Client: What surface of the target does this minibinder cover? The target is a putative transposase from Haliangium ochraceum, possibly just one domain of it.

Target sequence: MPHDSHDSLVKATFARLDFAADEFRAVLPPAILERLDLDKLALCPGSFVSDELRQQHTDLLFRAPLDGEPAFLYLLLEHQSSVERMMPLRLLRYVASIWERHLGEHPGAATLPPILPVVLHHSEQGWTAPTSLGQLFALSDGAREALGPYLPELRFLLDDLSHQPDEALLMREMAAQAKLALWALKNARHAQDLLALLRPWSPVILEAVTAPGGIDALAAIVRYTLQHADTDPDALMRFLIDSAGDPAKEAFMTGAEKLTQAVREQSLRQGRVEGRVEGRVEGRVEGRVEGRTEALRTVLSKQLRQRFGTLPSEVTERLNRAHADQLEAWSERILASDSLDQVLS

Starting binder: MSERKRRIPLMVKDLDSKRSAIILLEAPEDPKGDPNFTAEDVRRVLGDKLRRFRGHVIRVQLFRENLDTGMFDLIGEKRFRITEDLEVIEL

A model of the two together, with the target as the first chain:
Amino acid sequence: MPHDSHDSLVKATFARLDFAADEFRAVLPPAILERLDLDKLALCPGSFVSDELRQQHTDLLFRAPLDGEPAFLYLLLEHQSSVERMMPLRLLRYVASIWERHLGEHPGAATLPPILPVVLHHSEQGWTAPTSLGQLFALSDGAREALGPYLPELRFLLDDLSHQPDEALLMREMAAQAKLALWALKNARHAQDLLALLRPWSPVILEAVTAPGGIDALAAIVRYTLQHADTDPDALMRFLIDSAGDPAKEAFMTGAEKLTQAVREQSLRQGRVEGRVEGRVEGRVEGRVEGRTEALRTVLSKQLRQRFGTLPSEVTERLNRAHADQLEAWSERILASDSLDQVLS
Amino acid sequence: MSERKRRIPLMVKDLDSKRSAIILLEAPEDPKGDPNFTAEDVRRVLGDKLRRFRGHVIRVQLFRENLDTGMFDLIGEKRFRITEDLEVIEL
Repeated sequence: MPHDSHDSLVKATFARLDFAADEFRAVLPPAILERLDLDKLALCPGSFVSDELRQQHTDLLFRAPLDGEPAFLYLLLEHQSSVERMMPLRLLRYVASIWERHLGEHPGAATLPPILPVVLHHSEQGWTAPTSLGQLFALSDGAREALGPYLPELRFLLDDLSHQPDEALLMREMAAQAKLALWALKNARHAQDLLALLRPWSPVILEAVTAPGGIDALAAIVRYTLQHADTDPDALMRFLIDSAGDPAKEAFMTGAEKLTQAVREQSLRQGRVEGRVEGRVEGRVEGRVEGRTEALRTVLSKQLRQRFGTLPSEVTERLNRAHADQLEAWSERILASDSLDQVLS
Repeated sequence: MSERKRRIPLMVKDLDSKRSAIILLEAPEDPKGDPNFTAEDVRRVLGDKLRRFRGHVIRVQLFRENLDTGMFDLIGEKRFRITEDLEVIEL
């Protein structure tokens, strides 16, 4: 699957510079943070991951001043279910490619900018492999001492979401939208009871959706969650509405619609055999869309009763047979309307 | 739980940086949900973290677990200024 939801969620989240800065503040040692000006963080174009690896990885390259001089931060997200033992070698290759591009763009450069590699890992088991190139060499202590000055050195920083309890993630000082995206990356694929894990996060959901861009940010998280989690979409929607009201409802509807579109486009590209496998996924997505229509109808009926009292039976029948587009149009008019006829016109 | 004091989420948002964090307050709170957080409580809870907010205004929201739903209800909200000398002033 060349376009996957991991890549979409990561880019929707961490291409926002304030969110990327928050992730680096959470991971980087204080000694580095003291010298780094994350307020001047900028996103650099391009990707250094090969096309055949893009299903498994997302990378983002940033630059920021380090003691006033150019430095790079390379964020690599690994989406595999297993740990990549050769990650230090892979990162060495990417770092070299970043330097080569830099020299091509700055032919007069006499020095190389430092590059700080950061890996975000979210497999169920967590990271159990080396974090430095030196750990990949099979050397005796004597040989390591003798060869050490001549061997390449590289170490990466690791944000291992799976080895941290949800409470630690909850307590991170970062934007609520970014924190909730990390929660989804950590939990959606692996949780047996997603809603139980989500309940302590209701304050974060409220903050996330009410912040600027919150509906779109929550929608991306909903899309990711519905694709990967085995949770009842109606239960998730009710939880979000209970946490944060109408904005969270809108985010849910948007996320569910985006998932439905993505699954349909994927099935059309992949042919008949893959279409039969994907038909089960589409059936679940179609059921989620149908559940959204029924939830809209329920919420709108409740709102109309609250504002206008007992509904005539013909209004109830109109609500029952209305399509999602009609229900959405009616729900948008309810605050500005003085009568049932105005809402339903 | 006397020795097992209830953890109560405190959402702290720095209104200048727009970042927020949850801090779990251990307190034997009155079941009626009287929010027992003052400038002194905020100073105590944040401790060394106050330096992160020097010169900023923070919003502090107190939540309580609804035992029937498992969700957290907002029960109190206050704003504080953290001075350059790390004093906490309720606004």

Consultant: The 91-residue binder covers a mostly helical surface. The target offers a nonpolar patch at Pro200, Pro203 and Val204, the acids Glu167 and Glu207, and a loop containing Glu173 and Met174. The structures are computed, and every effect on binding is a model's judgment of the interface rather than a measurement.

Client: Take F63S in the binder. Phe63, on the third strand, rests against the target's Pro203.

Consultant: Predicted binding is reduced, and the model cannot place the binder reliably. An aromatic ring covers a proline well, and small, polar serine probably leaves that surface bare. The starting design remains the current lead.

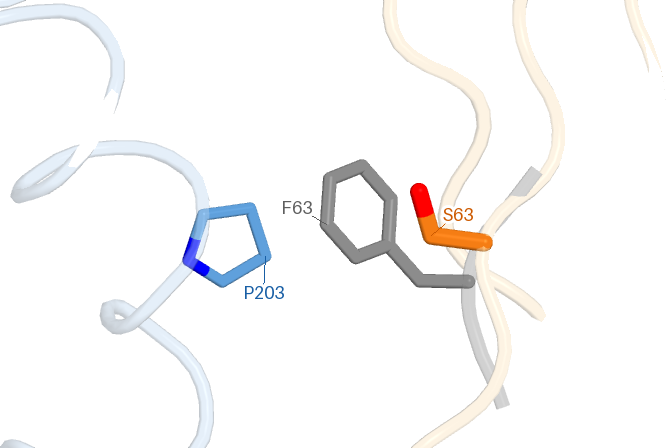
F63S beside the target's Pro203, with the old side chain gray, the new one orange and target residues blue, as in all the close-ups. Throughout, dashed lines are the polar contacts of just the one model drawn; some don't hold up in repeat predictions, and the text doesn't count them.

Client: On the same strand, Arg59 forms a salt bridge with the target's Glu207. What about R59H?

Consultant: That is a poorer predicted binder, with no dependable placement, so it is dropped. Histidine is shorter and mostly neutral, and may be unable to maintain the only charge pair this strand makes with Glu207.

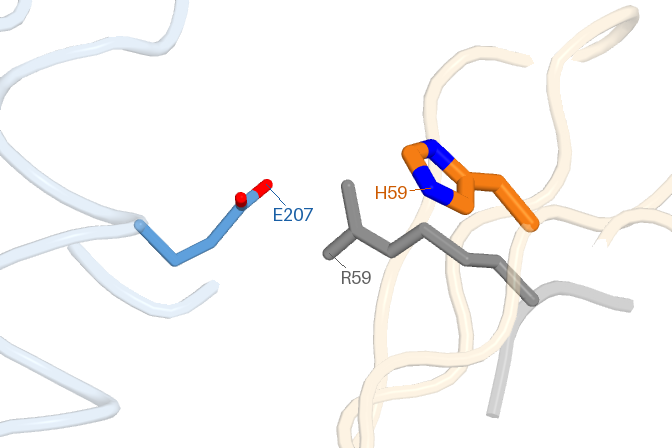
R59H with the target's Glu207.

Client: And A21S+I22T+Q61K? In a binder loop, Ala21 touches the target's Glu173, and Ile22 its Leu170 and Val204. Gln61, on the third strand, has no regular partner.

Consultant: This variant is predicted to strengthen binding and becomes the current lead. Ser21 hydrogen-bonds to the backbone of the target's Met171, Thr22 pairs backbone to backbone with Leu170, and Lys61 forms a salt bridge with Glu207. The binder's Arg19 gains a salt bridge to the target's Asp22, while Arg7 loses one to Glu167. The added polar pairings plausibly help, but no single swap can take the credit.

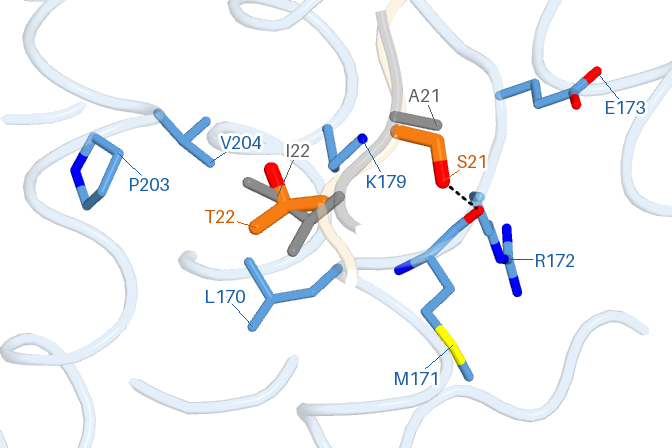
A21S and I22T with target residues including Leu170, Met171, Glu173 and Val204.

Client: Lys49, in the binder's second helix, only grazes the target's Met171. How does K49L fare?

Consultant: It is disfavored by the calculation and set aside. Leu49 finds no lasting partner, and the binder's Asp14 now lies near the target's Glu173. Repulsion between those acids may contribute, as may losing a positive charge near an acidic surface.

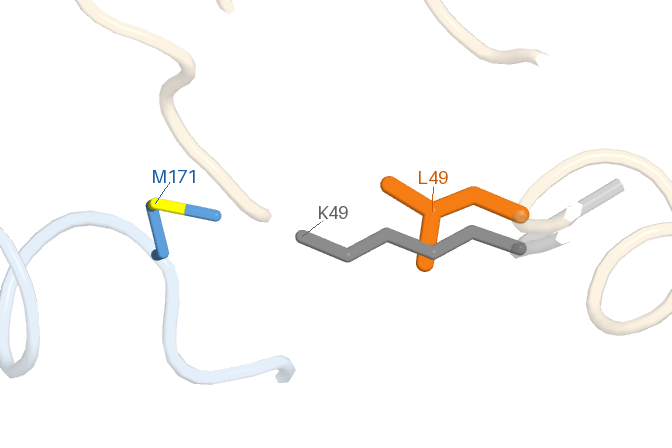
K49L with the target's Met171.

Client: What about S21A+K49R+F63L? Ser21 bonds to the backbone of the target's Met171, Lys49 brushes that residue, and Phe63 covers Pro203.

Consultant: Predicted binding is sharply reduced, leaving the binder's position uncertain and the current lead unchanged. Alanine has no hydroxyl for that hydrogen bond, and leucine lacks a flat ring to lay on proline. Either could matter, but their effects cannot be separated from the arginine's.

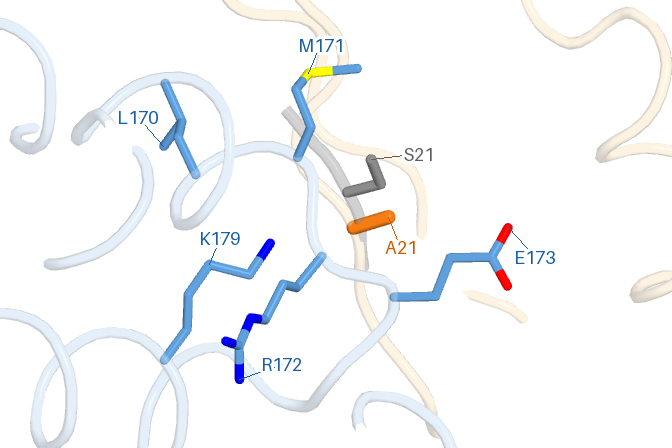
S21A with the target's Leu170, Met171, Arg172, Glu173 and Lys179.

Client: Consider S21D+R52Y+G70D. Ser21 touches the target's Met171 and Glu173, Arg52 in the second helix forms a salt bridge with Glu173, and Gly70 on the fourth strand skims Arg199.

Consultant: The combination is predicted to destabilize the complex severely and is discarded. No credible arrangement emerges. It removes a positive partner of Glu173 and puts an acid nearby, which could be repulsive, though any of the three swaps might be responsible.

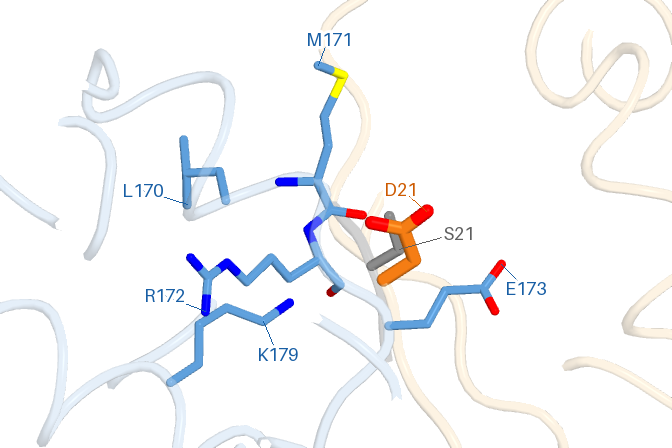
S21D, laid onto the earlier design's pose, with target residues including Met171 and Glu173.

Client: Met11, on the first strand, lies against the target's Pro203, Val204 and Glu207. What does M11K do?

Consultant: It gives a far poorer predicted binder, which the model cannot dock convincingly, so Met11 stays. Lysine might seem a match for Glu207, but proline and valine are nonpolar, and burying a charge against them is probably costly.

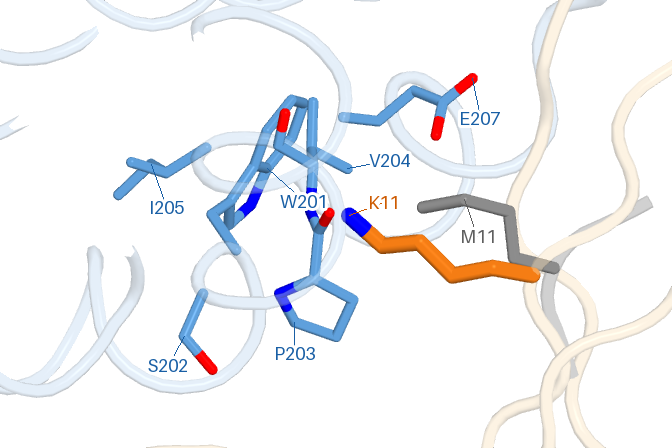
M11K, laid onto the earlier design's pose, with target residues including Pro203, Val204 and Glu207.

Client: What happens with R59M, given Arg59's salt bridge to the target's Glu207?

Consultant: Predicted binding is essentially unchanged, and the current lead keeps Arg59. Met59 makes no consistent contact, so the bridge looks dispensable here. Perhaps Lys61, absent when histidine was tested, now satisfies Glu207. The two swaps were made in different backgrounds, so that remains an inference.

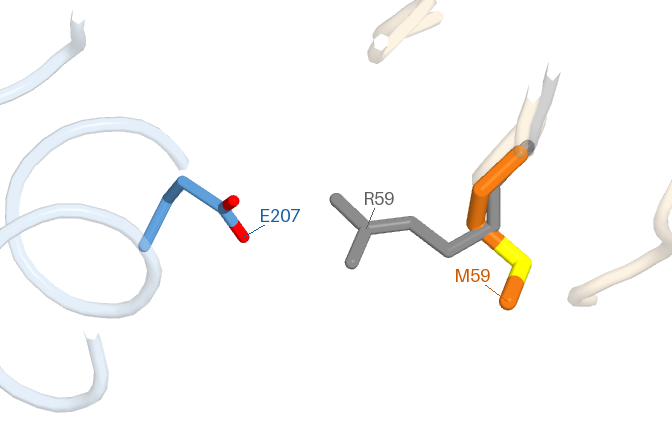
R59M with the target's Glu207.

Client: And G70D alone? Gly70 has only a glancing contact with the target's Arg199.

Consultant: It is strongly disfavored by the calculation and is not kept. The binder has no trustworthy placement, despite the prospect of an acid pairing with arginine. The contacts do not explain this, but glycine may allow a backbone shape or close approach that aspartate hinders. This swap alone could account for the earlier triple's result.

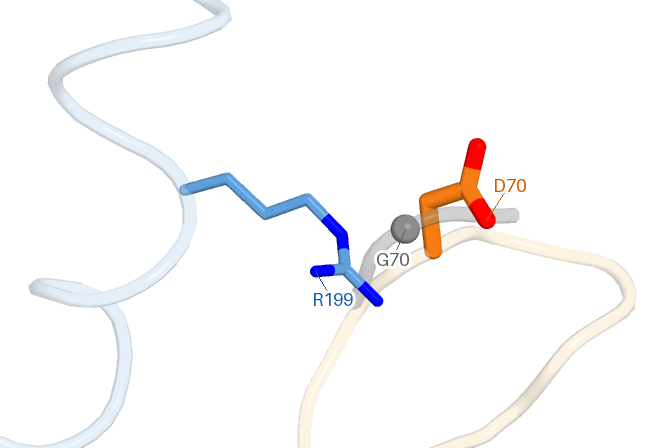
G70D with the target's Arg199.

Client: How about R52P+F63Q+F72M? Arg52 pairs with the target's Glu173, Phe63 covers Pro203, and Phe72, on the fourth strand, touches Arg199, Pro200 and Pro203.

Consultant: Together they are predicted to weaken binding greatly, and the current lead stands. The model settles on no reliable complex. Both aromatic rings leave the proline patch, while proline at position 52 removes a charge and may distort the binder's helix. The individual costs are unknown.

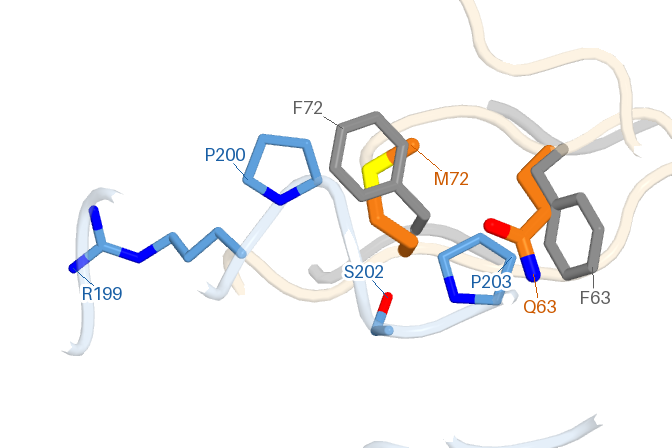
F72M and F63Q, laid onto the earlier design's pose, with the target's Arg199, Pro200, Ser202 and Pro203.

Client: What about R52Q by itself? Arg52 both leans on the target's Glu173 and forms a salt bridge with it.

Consultant: Predicted binding is greatly reduced, so Arg52 stays. Gln52 hardly reaches Glu173. Glutamine is polar but shorter and neutral, which suggests that this site needs arginine's reach and charge. The tyrosine and proline variants fit that reading, although they carried other swaps.

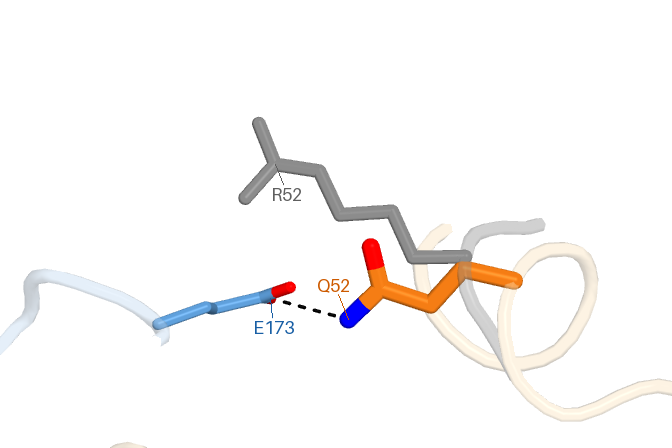
R52Q with the target's Glu173.

Client: And S21Q? Ser21 sits against the target's Met171 and Glu173, hydrogen-bonding to the Met171 backbone.

Consultant: This is a poorer predicted binder and is left behind. Gln21 still touches Glu173 but loses Met171. Salt bridges from the binder's Lys13 to Glu207 and from Arg19 to the target's Asp22 also disappear, although Phe72 regains a backbone hydrogen bond to Ser202. The longer side chain probably fits less well against the target's loop.

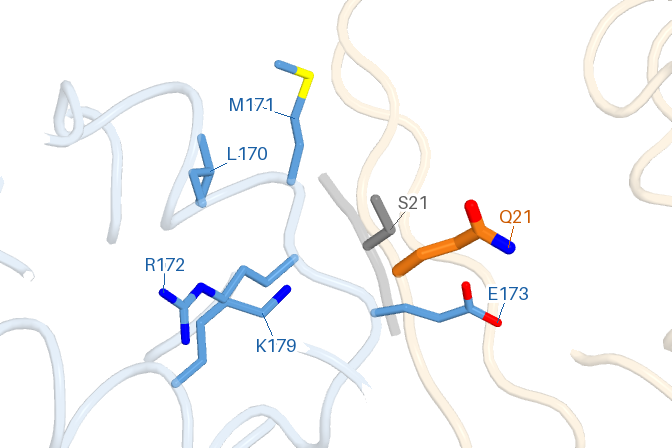
S21Q with target residues including Met171 and Glu173.

Client: In that same binder loop, Arg19 contacts the target's Asp22, Arg25, Glu173 and Met174, pairing with Asp22 but lying near the like charge of Arg25. What does R19H do?

Consultant: Predicted binding is improved, and this becomes the current lead. The binder shifts, and His19 hydrogen-bonds to the target's Asp39. Ser21 gains a hydrogen bond to the target's Asp22, and Thr22 replaces the binder's Ser20 as the backbone partner of Met174. The Lys13 bridge to Glu207 and the Ser20 bond to Lys179 are lost. Relieving repulsion from Arg25 may help, but so may the rearrangement as a whole.

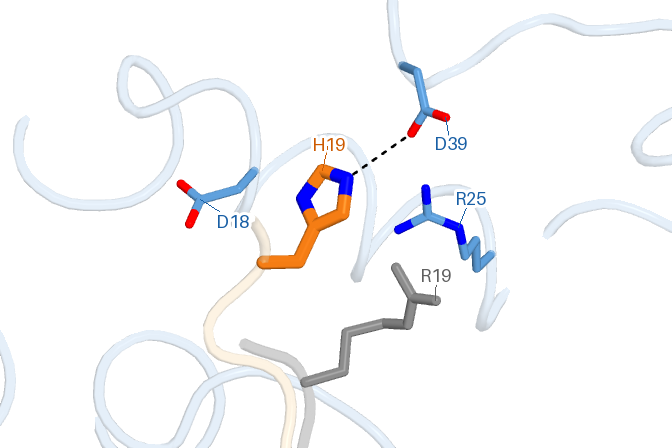
R19H, with the old binder laid onto the new pose, and the target's Asp18, Arg25 and Asp39.

Client: What about M11E, with Met11 still resting on the target's Pro203, Val204 and Glu207?

Consultant: It is predicted to destabilize the complex severely, with no believable docking, and is not adopted. Glutamate would bring a charge onto the nonpolar patch and face another acid in Glu207. Alongside the lysine result, this suggests that neither charge suits the site.

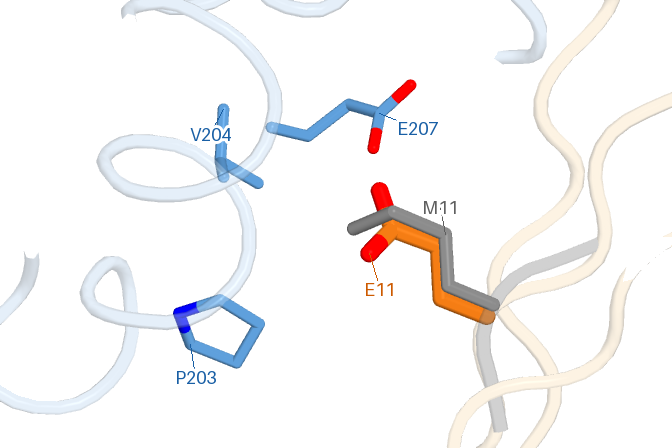
M11E, laid onto the earlier design's pose, with the target's Pro203, Val204 and Glu207.

Client: Met71, on the fourth strand, spreads across the target's Arg199, Ser202, Phe239, Asp242 and Ser243. How does M71I fare?

Consultant: It is a better predicted binder and takes over as the current lead. Ile71 touches just Phe239 and Asp242, so a wider footprint is not the explanation. Branched isoleucine suits a strand and is less flexible than methionine, which may steady it against Phe239.

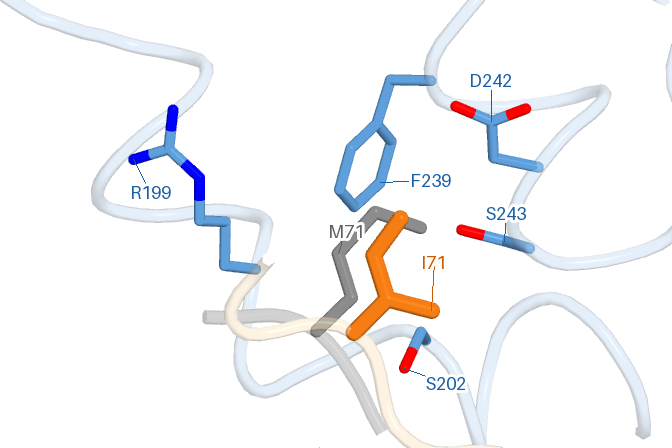
M71I with the target's Arg199, Ser202, Phe239, Asp242 and Ser243.

Client: And M11E with Ile71 in place? Met11 has the same target partners, Pro203, Val204 and Glu207.

Consultant: Again it is predicted to weaken binding greatly, and the model cannot seat the binder with any certainty. Ile71 apparently does not offset the likely cost of an acid on that patch, so Met11 is retained.

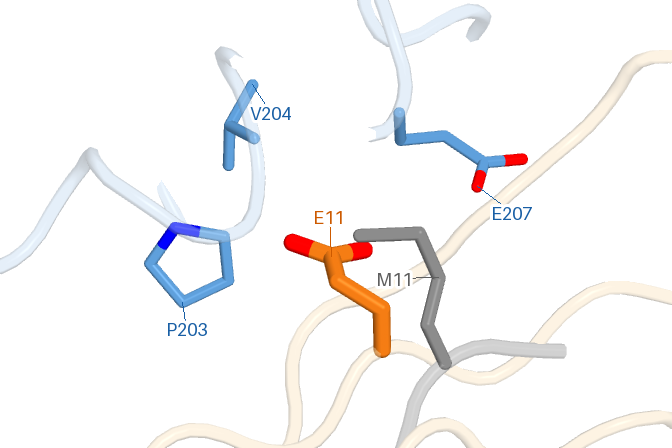
M11E with the target's Pro203, Val204 and Glu207.

Client: What about R7Y+I23H+G70N? Arg7, in a loop, forms a salt bridge with the target's Glu167, Ile23 on the second strand touches Glu173, and Gly70 lightly meets Arg199.

Consultant: The variant is heavily disfavored by the calculation and is dropped, its binding geometry unresolved. Tyrosine cannot keep the salt bridge, histidine changes a nonpolar contact, and asparagine replaces glycine where aspartate was already costly. Any of these could contribute.

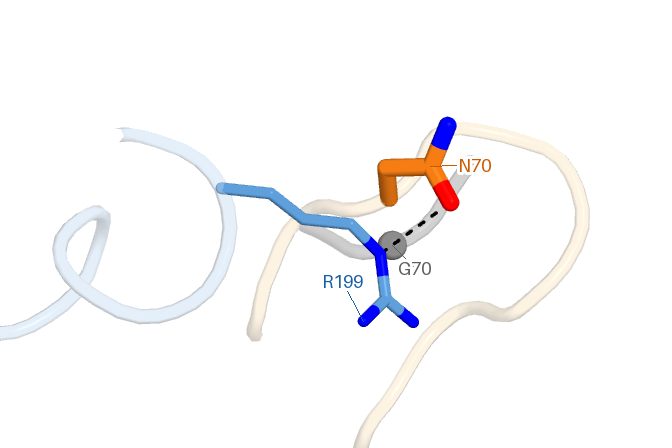
G70N with the target's Arg199.

Client: Which design is best overall?

Consultant: The one carrying R19H+A21S+I22T+Q61K+M71I. It is a far better predicted binder than the start, and its interface is modelled with confidence.

Final binder: MSERKRRIPLMVKDLDSKHSSTILLEAPEDPKGDPNFTAEDVRRVLGDKLRRFRGHVIRVKLFRENLDTGIFDLIGEKRFRITEDLEVIEL

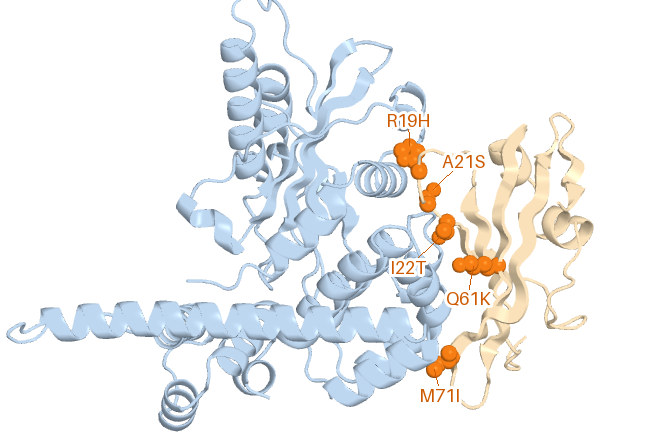
The whole final complex, with the target pale blue, the binder pale orange and side chains that differ from the start as orange spheres.

Client: So what does this target want from a binder?

Consultant: The predictions favor nonpolar cover for the target's patch around Pro203: Met11 against Pro203 and Val204, Phe63 against Pro203 and Leu206, and Phe72 against Pro200 and Pro203, though Phe72 was never changed alone. Nearby, they favor branched Ile71 against Phe239.

They also favor positive partners for the target's acids, most clearly Arg52 for Glu173. Arg7 meets Glu167, while Arg59 and Lys61 share Glu207, with Arg59 apparently replaceable once Lys61 is present. In the binder's loop, they favor His19 toward the target's Asp39, and small polar Ser21 and Thr22 along Met174, although those two arrived together with Lys61.

The calculations argue against either charge at binder position 11, serine in place of Phe63, glutamine at 21 or 52, leucine at 49 and aspartate at 70, where glycine is the safest predicted choice despite making so little contact.